Client: The target is an AbrB/MazE/SpoVT family DNA-binding domain-containing protein from Streptomyces.

Target sequence: MEDKTPAPPRVVVDEPLDGRRRVLIDGADVGVVVSPDELRRLLHRAGVMEEDAPLDNPELIEWNGGGPDDWPAAPR

Starting nanobody, numbered sequentially: EVKLVESGGGLVQPGGSLRLSCAASGSTLSFYLMGWYRQTPGKQRDLVADILVTGKTNYGDSVKGRFTISRDNTKNTVYLQMNSLKPEDTAVYYCYGIGASDKEYWGQGTQVTVSS

Predicted starting complex, target first:
Amino acid sequence: MEDKTPAPPRVVVDEPLDGRRRVLIDGADVGVVVSPDELRRLLHRAGVMEEDAPLDNPELIEWNGGGPDDWPAAPR
Amino acid sequence: EVKLVESGGGLVQPGGSLRLSCAASGSTLSFYLMGWYRQTPGKQRDLVADILVTGKTNYGDSVKGRFTISRDNTKNTVYLQMNSLKPEDTAVYYCYGIGASDKEYWGQGTQVTVSS
């Protein structure tokens, strides 16, 4: 047996709530984002993703409750 | 409101050691970057060390090999182990953290004084 157990995705994006999606990196809740652009900047600055990499890589990002294009507006 | 609270500063002789801690309170929020800057009067804040949520570290040149930064994401706490302290390390040490929206959080600072 080798040490090739697949790592879980480093990034988890929770389902949208009021136009906000919580982000976990390596299990740590690093806050909420409101757009794909904000998420992309966060992941790049945290050192887990190149800034032009796709947001739909299931080996890196687990999307809960909708994909990268599902950002419903927050109610007022 | 999220607050950063430093502890562990004080007076120490040259060659001594101190361990600084900085805890975030008021939320379970972690920061993707936490770290320490230091400032002497009349000068800009200088990077001492920072650490990403992934554990990757970065050090200022003047402290490499003497200081070690670490973090405990389950406690939202960052630590700075300072060994082989020199008088030039005398400064106010500020904890900082950066969250998801790039909002910067700063502690009030803790004085470190290295003197005979």

Consultant: Every structure and binding effect discussed here is predicted by computation, not measured.

Client: The first trial makes L29A in the binder's CDR1 and A100R in CDR3. What happens?

Consultant: Leu29 rests against target Val30. Ala100 hydrogen-bonds to Val30, backbone to backbone, and touches target Gly31 and Leu42. The pair is computed to be strongly unfavorable, leaving no reliable bound arrangement. Arginine may be too large and charged for that nonpolar spot, though its effect is not isolated. The starting design stays.

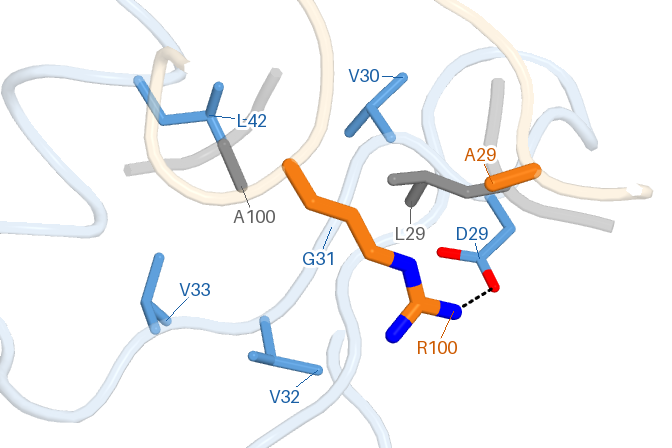
A100R and L29A near target Val30, Gly31 and Leu42, with old side chains gray, new ones orange and target residues blue. Throughout, dashed lines are the polar contacts of just the one model drawn; the discussion ignores those that don't recur across predictions.

Client: What about T54I, in CDR2?

Consultant: Thr54 lies against Arg10 in a target loop. The predicted effect is positive. Ile54 keeps that contact and adds target Gly47, probably because it retains threonine's branching while offering more nonpolar surface. This becomes the best design so far.

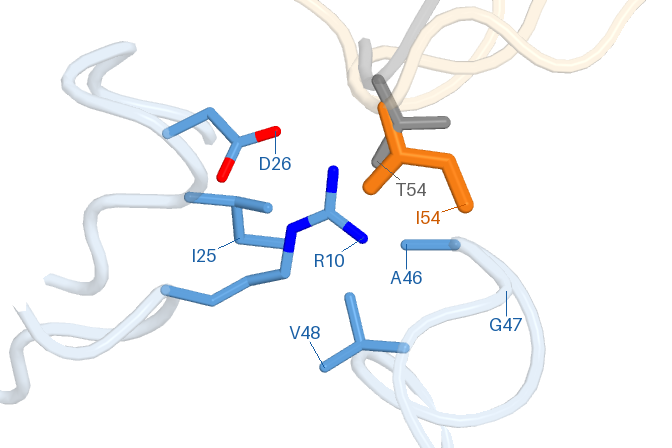
T54I with target Arg10 and Gly47.

Client: Next come L29S, F31P and S101I.

Consultant: Leu29 contacts target Val30, which Phe31 only grazes, and CDR3's Ser101 brushes target Glu38. Together the replacements are computed to be favorable, and all are kept. Ser29 meets target Asp29 and Val30, Ile101 leans on Glu38, and binder Val53 gains Val30. Pro31 makes no lasting contact but may stiffen CDR1. Binder Ala100 loses its hydrogen bond and its packing on Leu42, while binder Asp102 loses packing on target Arg45 but keeps their salt bridge. The loops may be resettling; no single replacement can be credited.

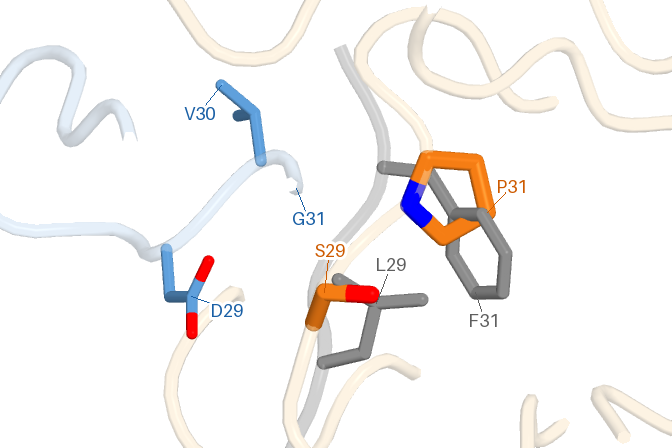
L29S and F31P beside target Asp29, Val30 and Gly31.

Client: And Y32L, L52F and V53M?

Consultant: Tyr32 in CDR1 covers target Leu42, Arg45 and Ala46, on a helix, and hydrogen-bonds to Arg45. In CDR2, Leu52 touches Ala46, and Val53 touches target Ile25 and Val30. The predicted effect is strongly negative, with no dependable placement of the binder. Reshaping three interface residues together probably spoils the fit, and they are dropped.

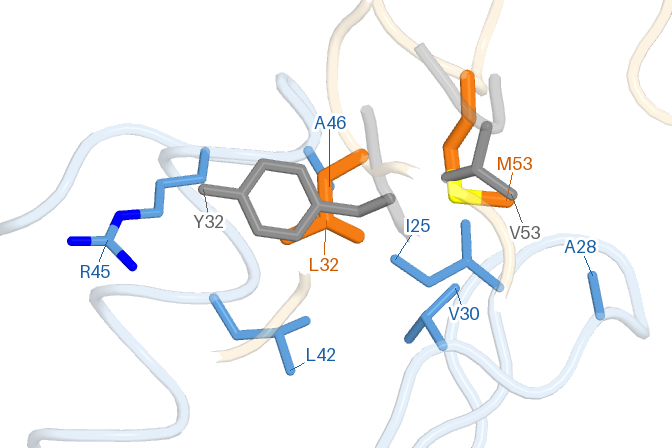
Y32L and V53M with target Ile25, Val30, Leu42, Arg45 and Ala46.

Client: How do T28S and S30T fare?

Consultant: Binder Thr28 skims target Asp29, and Ser30 shares a backbone hydrogen bond with that strand residue. The pair is computed to be favorable and joins the best design so far. The contacts are unchanged and do not explain the gain. Threonine's preference for extended backbones might help at position 30.

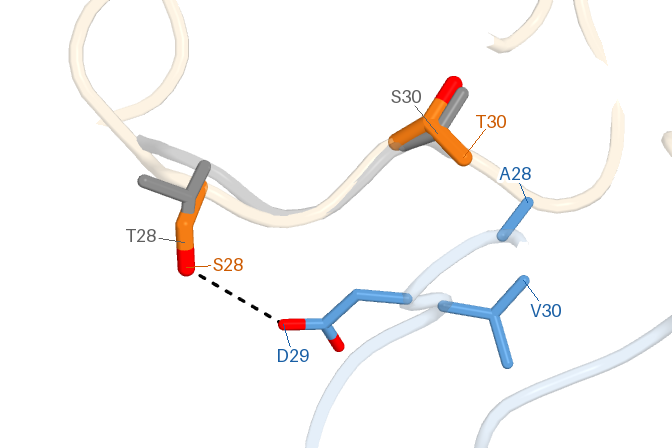
S30T and T28S along target Ala28, Asp29 and Val30.

Client: Now L33Y in CDR1 with G99D in CDR3?

Consultant: Neither Leu33 nor Gly99 consistently touches the target. The predicted effect is neutral, so neither replacement is kept. The new residues also stay clear, while binder Ala100 regains target Leu42 and Ile101 loses target Glu38, perhaps an even trade.

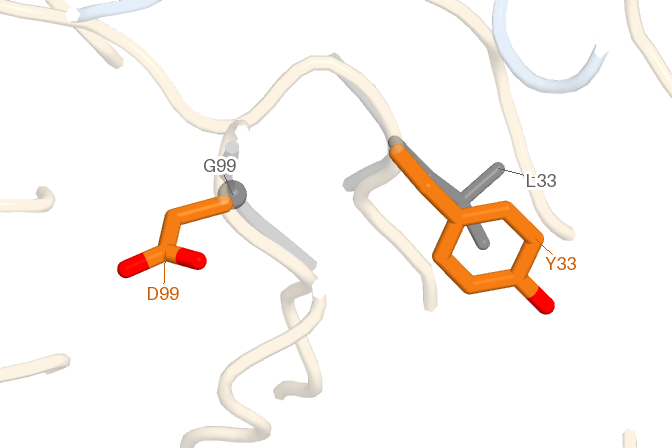
L33Y and G99D, with no target residue close enough to draw.

Client: What of S29Y, T30W and Y32F?

Consultant: Binder Ser29 touches target Asp29 and Val30, Thr30 bonds to Asp29's backbone, and Tyr32 covers the helix. This set is computed to be strongly unfavorable and is discarded. Tyr29 trades Val30 for target Gly31 and Val32, Trp30 keeps the bond and adds target Ala28, and Phe32 adds Val30. Binder Ile98 reaches Arg45, but framework Asn73 loses Ala28. Two bulky rings along the strand may shift the binder, and the loss of Tyr32's hydroxyl could also matter.

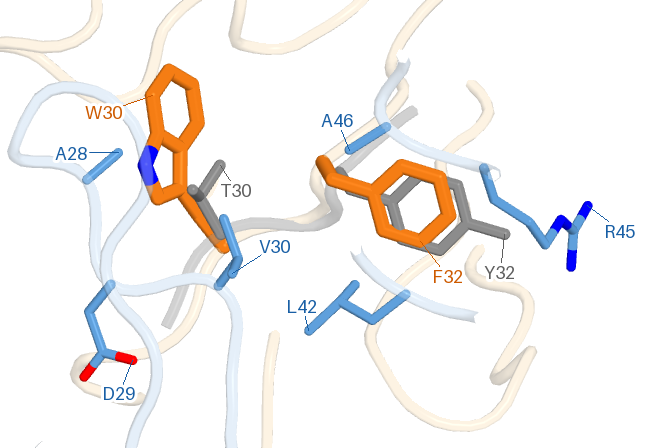
Y32F and T30W with target Ala28, Asp29, Val30, Leu42 and Arg45.

Client: Then V53L and D102P?

Consultant: Val53 sits on target Ile25 and Val30, and CDR3's Asp102 forms the salt bridge with target Arg45. Here the predicted effect is strongly negative, and both are dropped. Leu53 exchanges Val30 for target Ala28, and uncharged Pro102 hardly reaches Arg45. Binder Ala100 gains Leu42, but Ser29 loses Val30 and Asn73 loses Ala28. The missing charge pair and altered packing are both plausible causes.

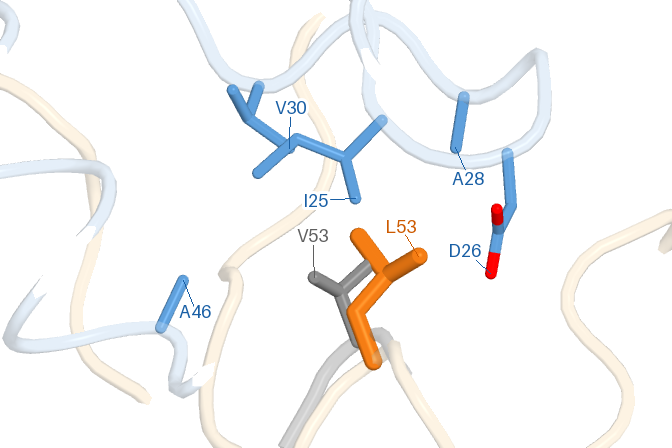
V53L among target Ile25, Ala28 and Val30.

Client: Suppose K103I, in CDR3, accompanies L33Y and G99D.

Consultant: None of the three original residues has a stable target contact. The combination is computed to be neutral and is not kept. The replacements remain off the interface, which probably explains it; again binder Ala100 gains Leu42 as Ile101 loses Glu38.

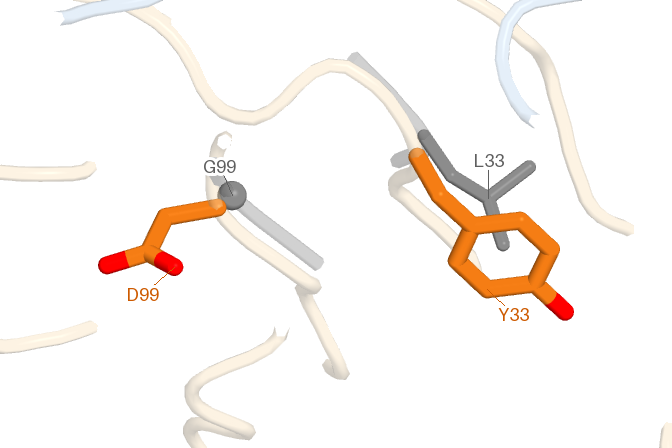
L33Y and G99D, with no target residue near enough to show.

Client: And I98V with G99D and K103I?

Consultant: Ile98, like the other two CDR3 residues, has no regular partner on the target. The prediction barely moves, and the best design so far stands. Binder Ala100 picks up Leu42, but the new side chains make no lasting contact, so they probably contribute little.

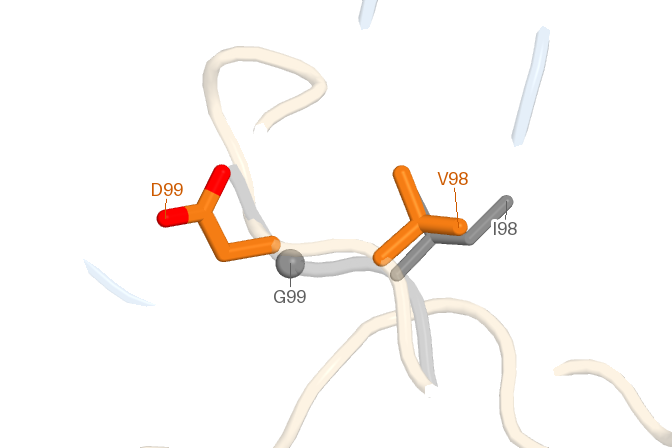
I98V and G99D, without any target residue in drawing range.

Client: What do S28Y, T30S and I54F do?

Consultant: Binder Ser28 grazes target Asp29, Thr30 bonds to its backbone, and Ile54 contacts target Arg10 and Gly47. They are computed to be strongly unfavorable, yielding no trustworthy bound structure, and are dropped. Either new ring might crowd the interface, and T30S also reverses an earlier replacement.

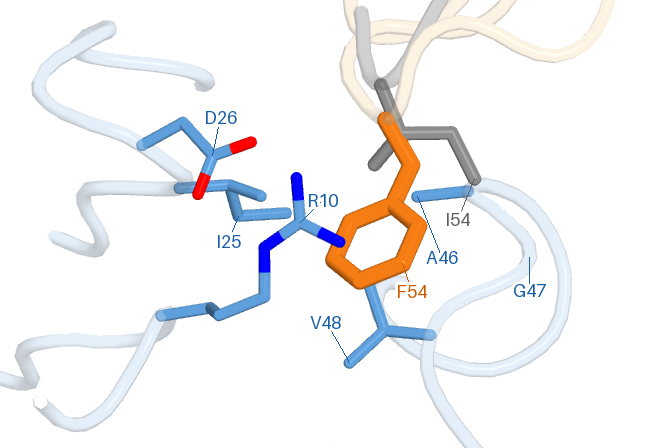
I54F near target Arg10, Ile25 and Gly47.

Client: How about just G99D and K103I?

Consultant: Gly99 and Lys103 lack persistent target contacts. The predicted effect is negligible, and the pair is left out. Their replacements lack contacts too, and binder Ala100 gains Leu42 while Ile101 loses Glu38. Charge here seems to matter little.

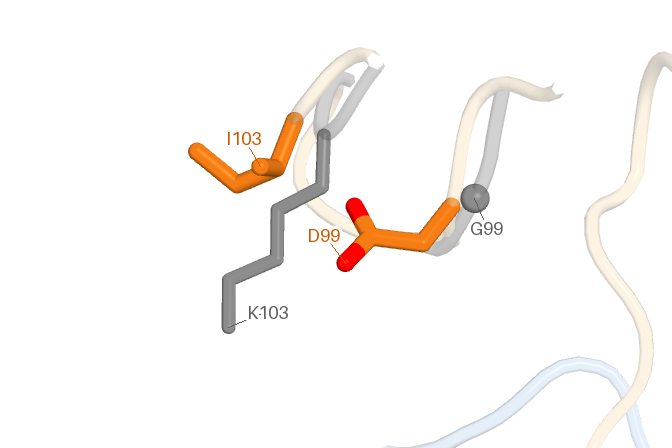
G99D and K103I, with no target residue nearby to draw.

Client: And L33Y alone?

Consultant: Leu33 does not regularly meet the target. This replacement is computed to make little difference and is not kept. Tyr33 stays clear too, which likely explains the tolerance, although binder Leu52 loses target Ala46.

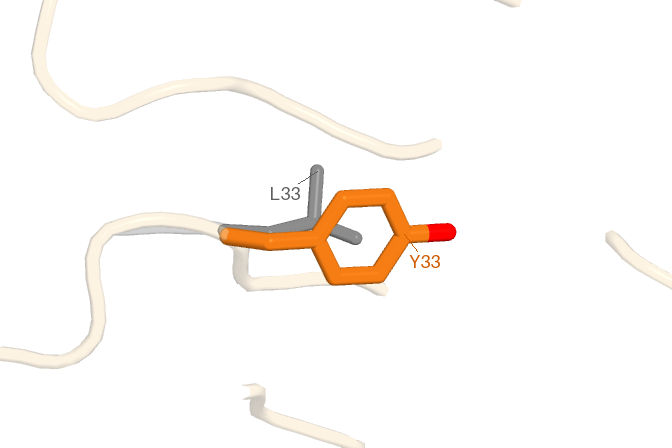
L33Y, with no target residue close enough to appear.

Client: What follows from Y32Q and V53F?

Consultant: Tyr32 lies over target Leu42, Arg45 and Ala46, and Val53 over Ile25 and Val30. The predicted effect is strongly negative, so both are discarded. Gln32 retains the helix contacts and hydrogen-bonds to Val30's backbone, while Phe53 adds Ala28 and Ala46. Binder Leu33 and Ile98 reach Arg45, and Ile54 gains a backbone bond to Ala46. However, Ile54 loses Arg10 and Asn73 loses Ala28, suggesting that the added contacts come from a shifted, poorer fit.

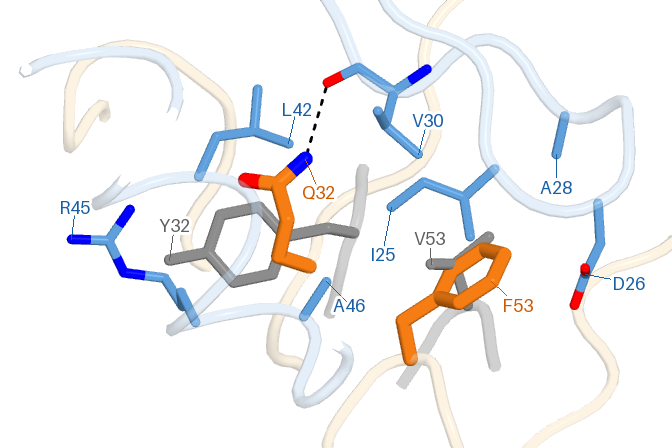
V53F and Y32Q with target Ile25, Ala28, Val30, Arg45 and Ala46.

Client: What about I54L with A100L?

Consultant: Ile54 touches target Arg10 and Gly47; Ala100 lightly brushes target Val30, Gly31, Val32 and Leu42. The pair is computed to be strongly unfavorable and is set aside. Leu54 keeps Arg10 but swaps Gly47 for target Ile25, Asp26 and Val48. Leu100 presses against Gly31, Val32 and Leu42. As with arginine, position 100 may lack room, though the altered branching at 54 could contribute.

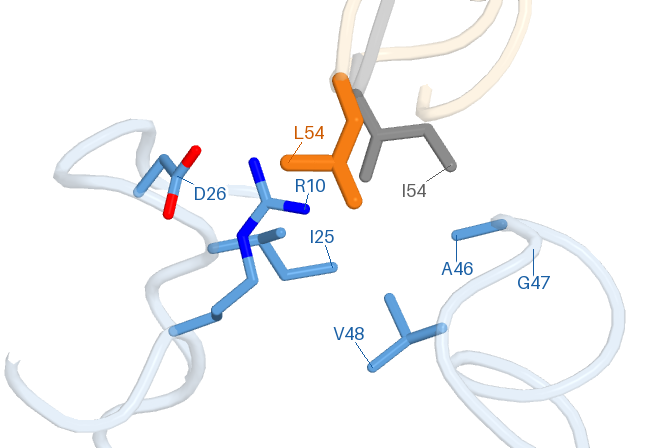
I54L with target Arg10, Ile25, Asp26, Gly47 and Val48.

Client: And Y32V by itself?

Consultant: Tyr32 spans the target helix at Leu42, Arg45 and Ala46. The predicted effect is negative, and tyrosine stays. Val32 keeps those partners and adds Val30, while binder Ile98 gains Arg45 and Ala100 gains Leu42. Valine probably cannot match tyrosine's broad ring and hydrogen-bonding hydroxyl, a combination that leucine, phenylalanine and glutamine also lack.

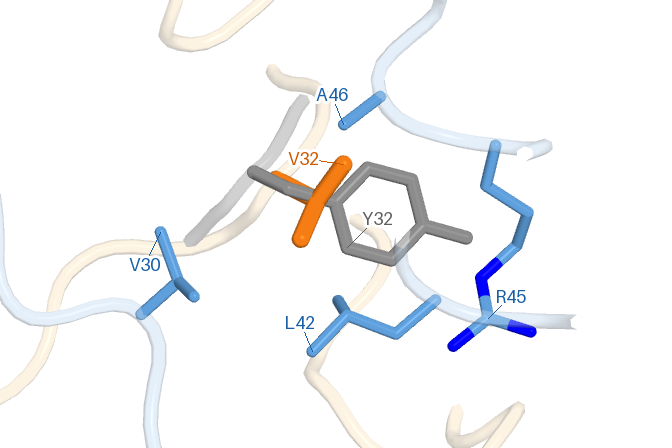
Y32V beside target Val30, Leu42, Arg45 and Ala46.

Client: How do T30K and L52Y compare?

Consultant: Binder Thr30 bonds to target Asp29's backbone, and Leu52 rests on target Ala46. Together they are computed to be strongly unfavorable, and neither is kept. Both interactions survive, lysine forms no salt bridge with Asp29, and binder Ser29 loses Val30. The contacts hardly explain so large a drop.

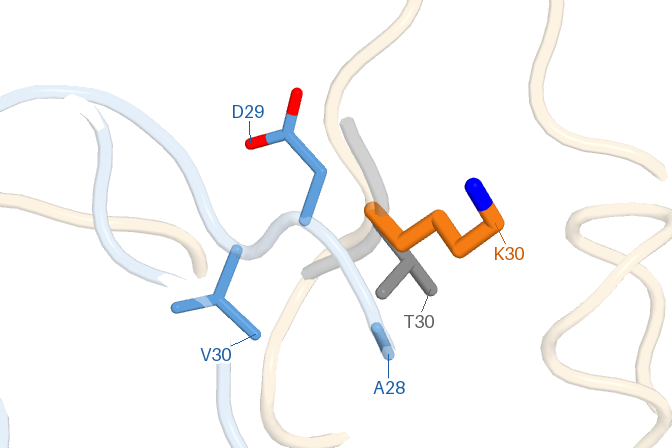
T30K near target Ala28, Asp29 and Val30.

Client: And S28N with T30S?

Consultant: Ser28 just reaches target Asp29, whose backbone pairs with Thr30. The predicted effect is negative, and both are dropped. The contacts stay the same, leaving the cause unclear, though the result fits a preference for threonine at 30.

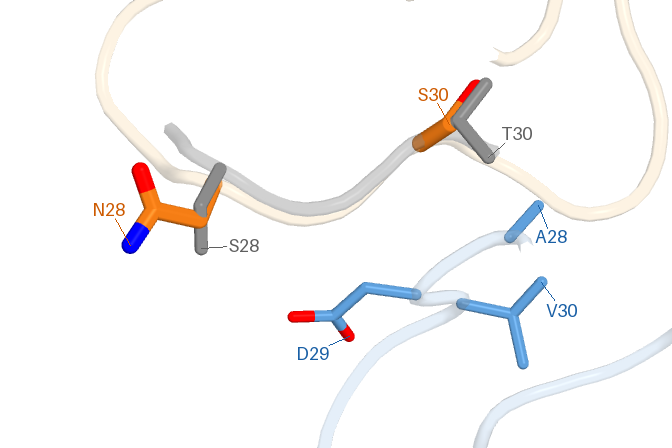
T30S and S28N alongside target Ala28, Asp29 and Val30.

Client: Which design comes out best overall?

Consultant: The one carrying T28S, L29S, S30T, F31P, T54I and S101I. It is computed to be far more favorable than the start, with moderate confidence in its interface.

Final sequence: EVKLVESGGGLVQPGGSLRLSCAASGSSSTPYLMGWYRQTPGKQRDLVADILVIGKTNYGDSVKGRFTISRDNTKNTVYLQMNSLKPEDTAVYYCYGIGAIDKEYWGQGTQVTVSS

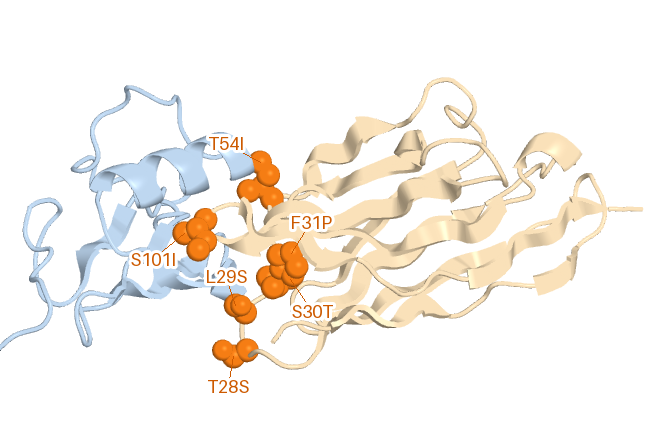
The final complex, target pale blue and binder pale orange, with side chains that differ from the start as orange spheres.

Client: What does this target want from a binder?

Consultant: Along the target's Ala28 to Val30 strand, the predictions favor compact binder residues: Ser29, Thr30 with its backbone bond, and framework Asn73. Against the helix, they favor Tyr32 over Leu42, Arg45 and Ala46, acidic Asp102 opposite Arg45, and Ile101 against Glu38. In CDR2, they favor branched nonpolar side chains: Leu52 on Ala46, Val53 on Ile25 and Val30, and Ile54 on Arg10 and Gly47. Only the preferences at 32 and 54 rest on single replacements.

They argue against replacing Tyr32, removing Asp102's charge, adding rings at binder positions 28 to 30 or 52 to 54, and enlarging Ala100, although most of these changes come in combinations. The replacements tried at 33, 98, 99 and 103 matter little, and extra contacts alone do not ensure better predicted binding.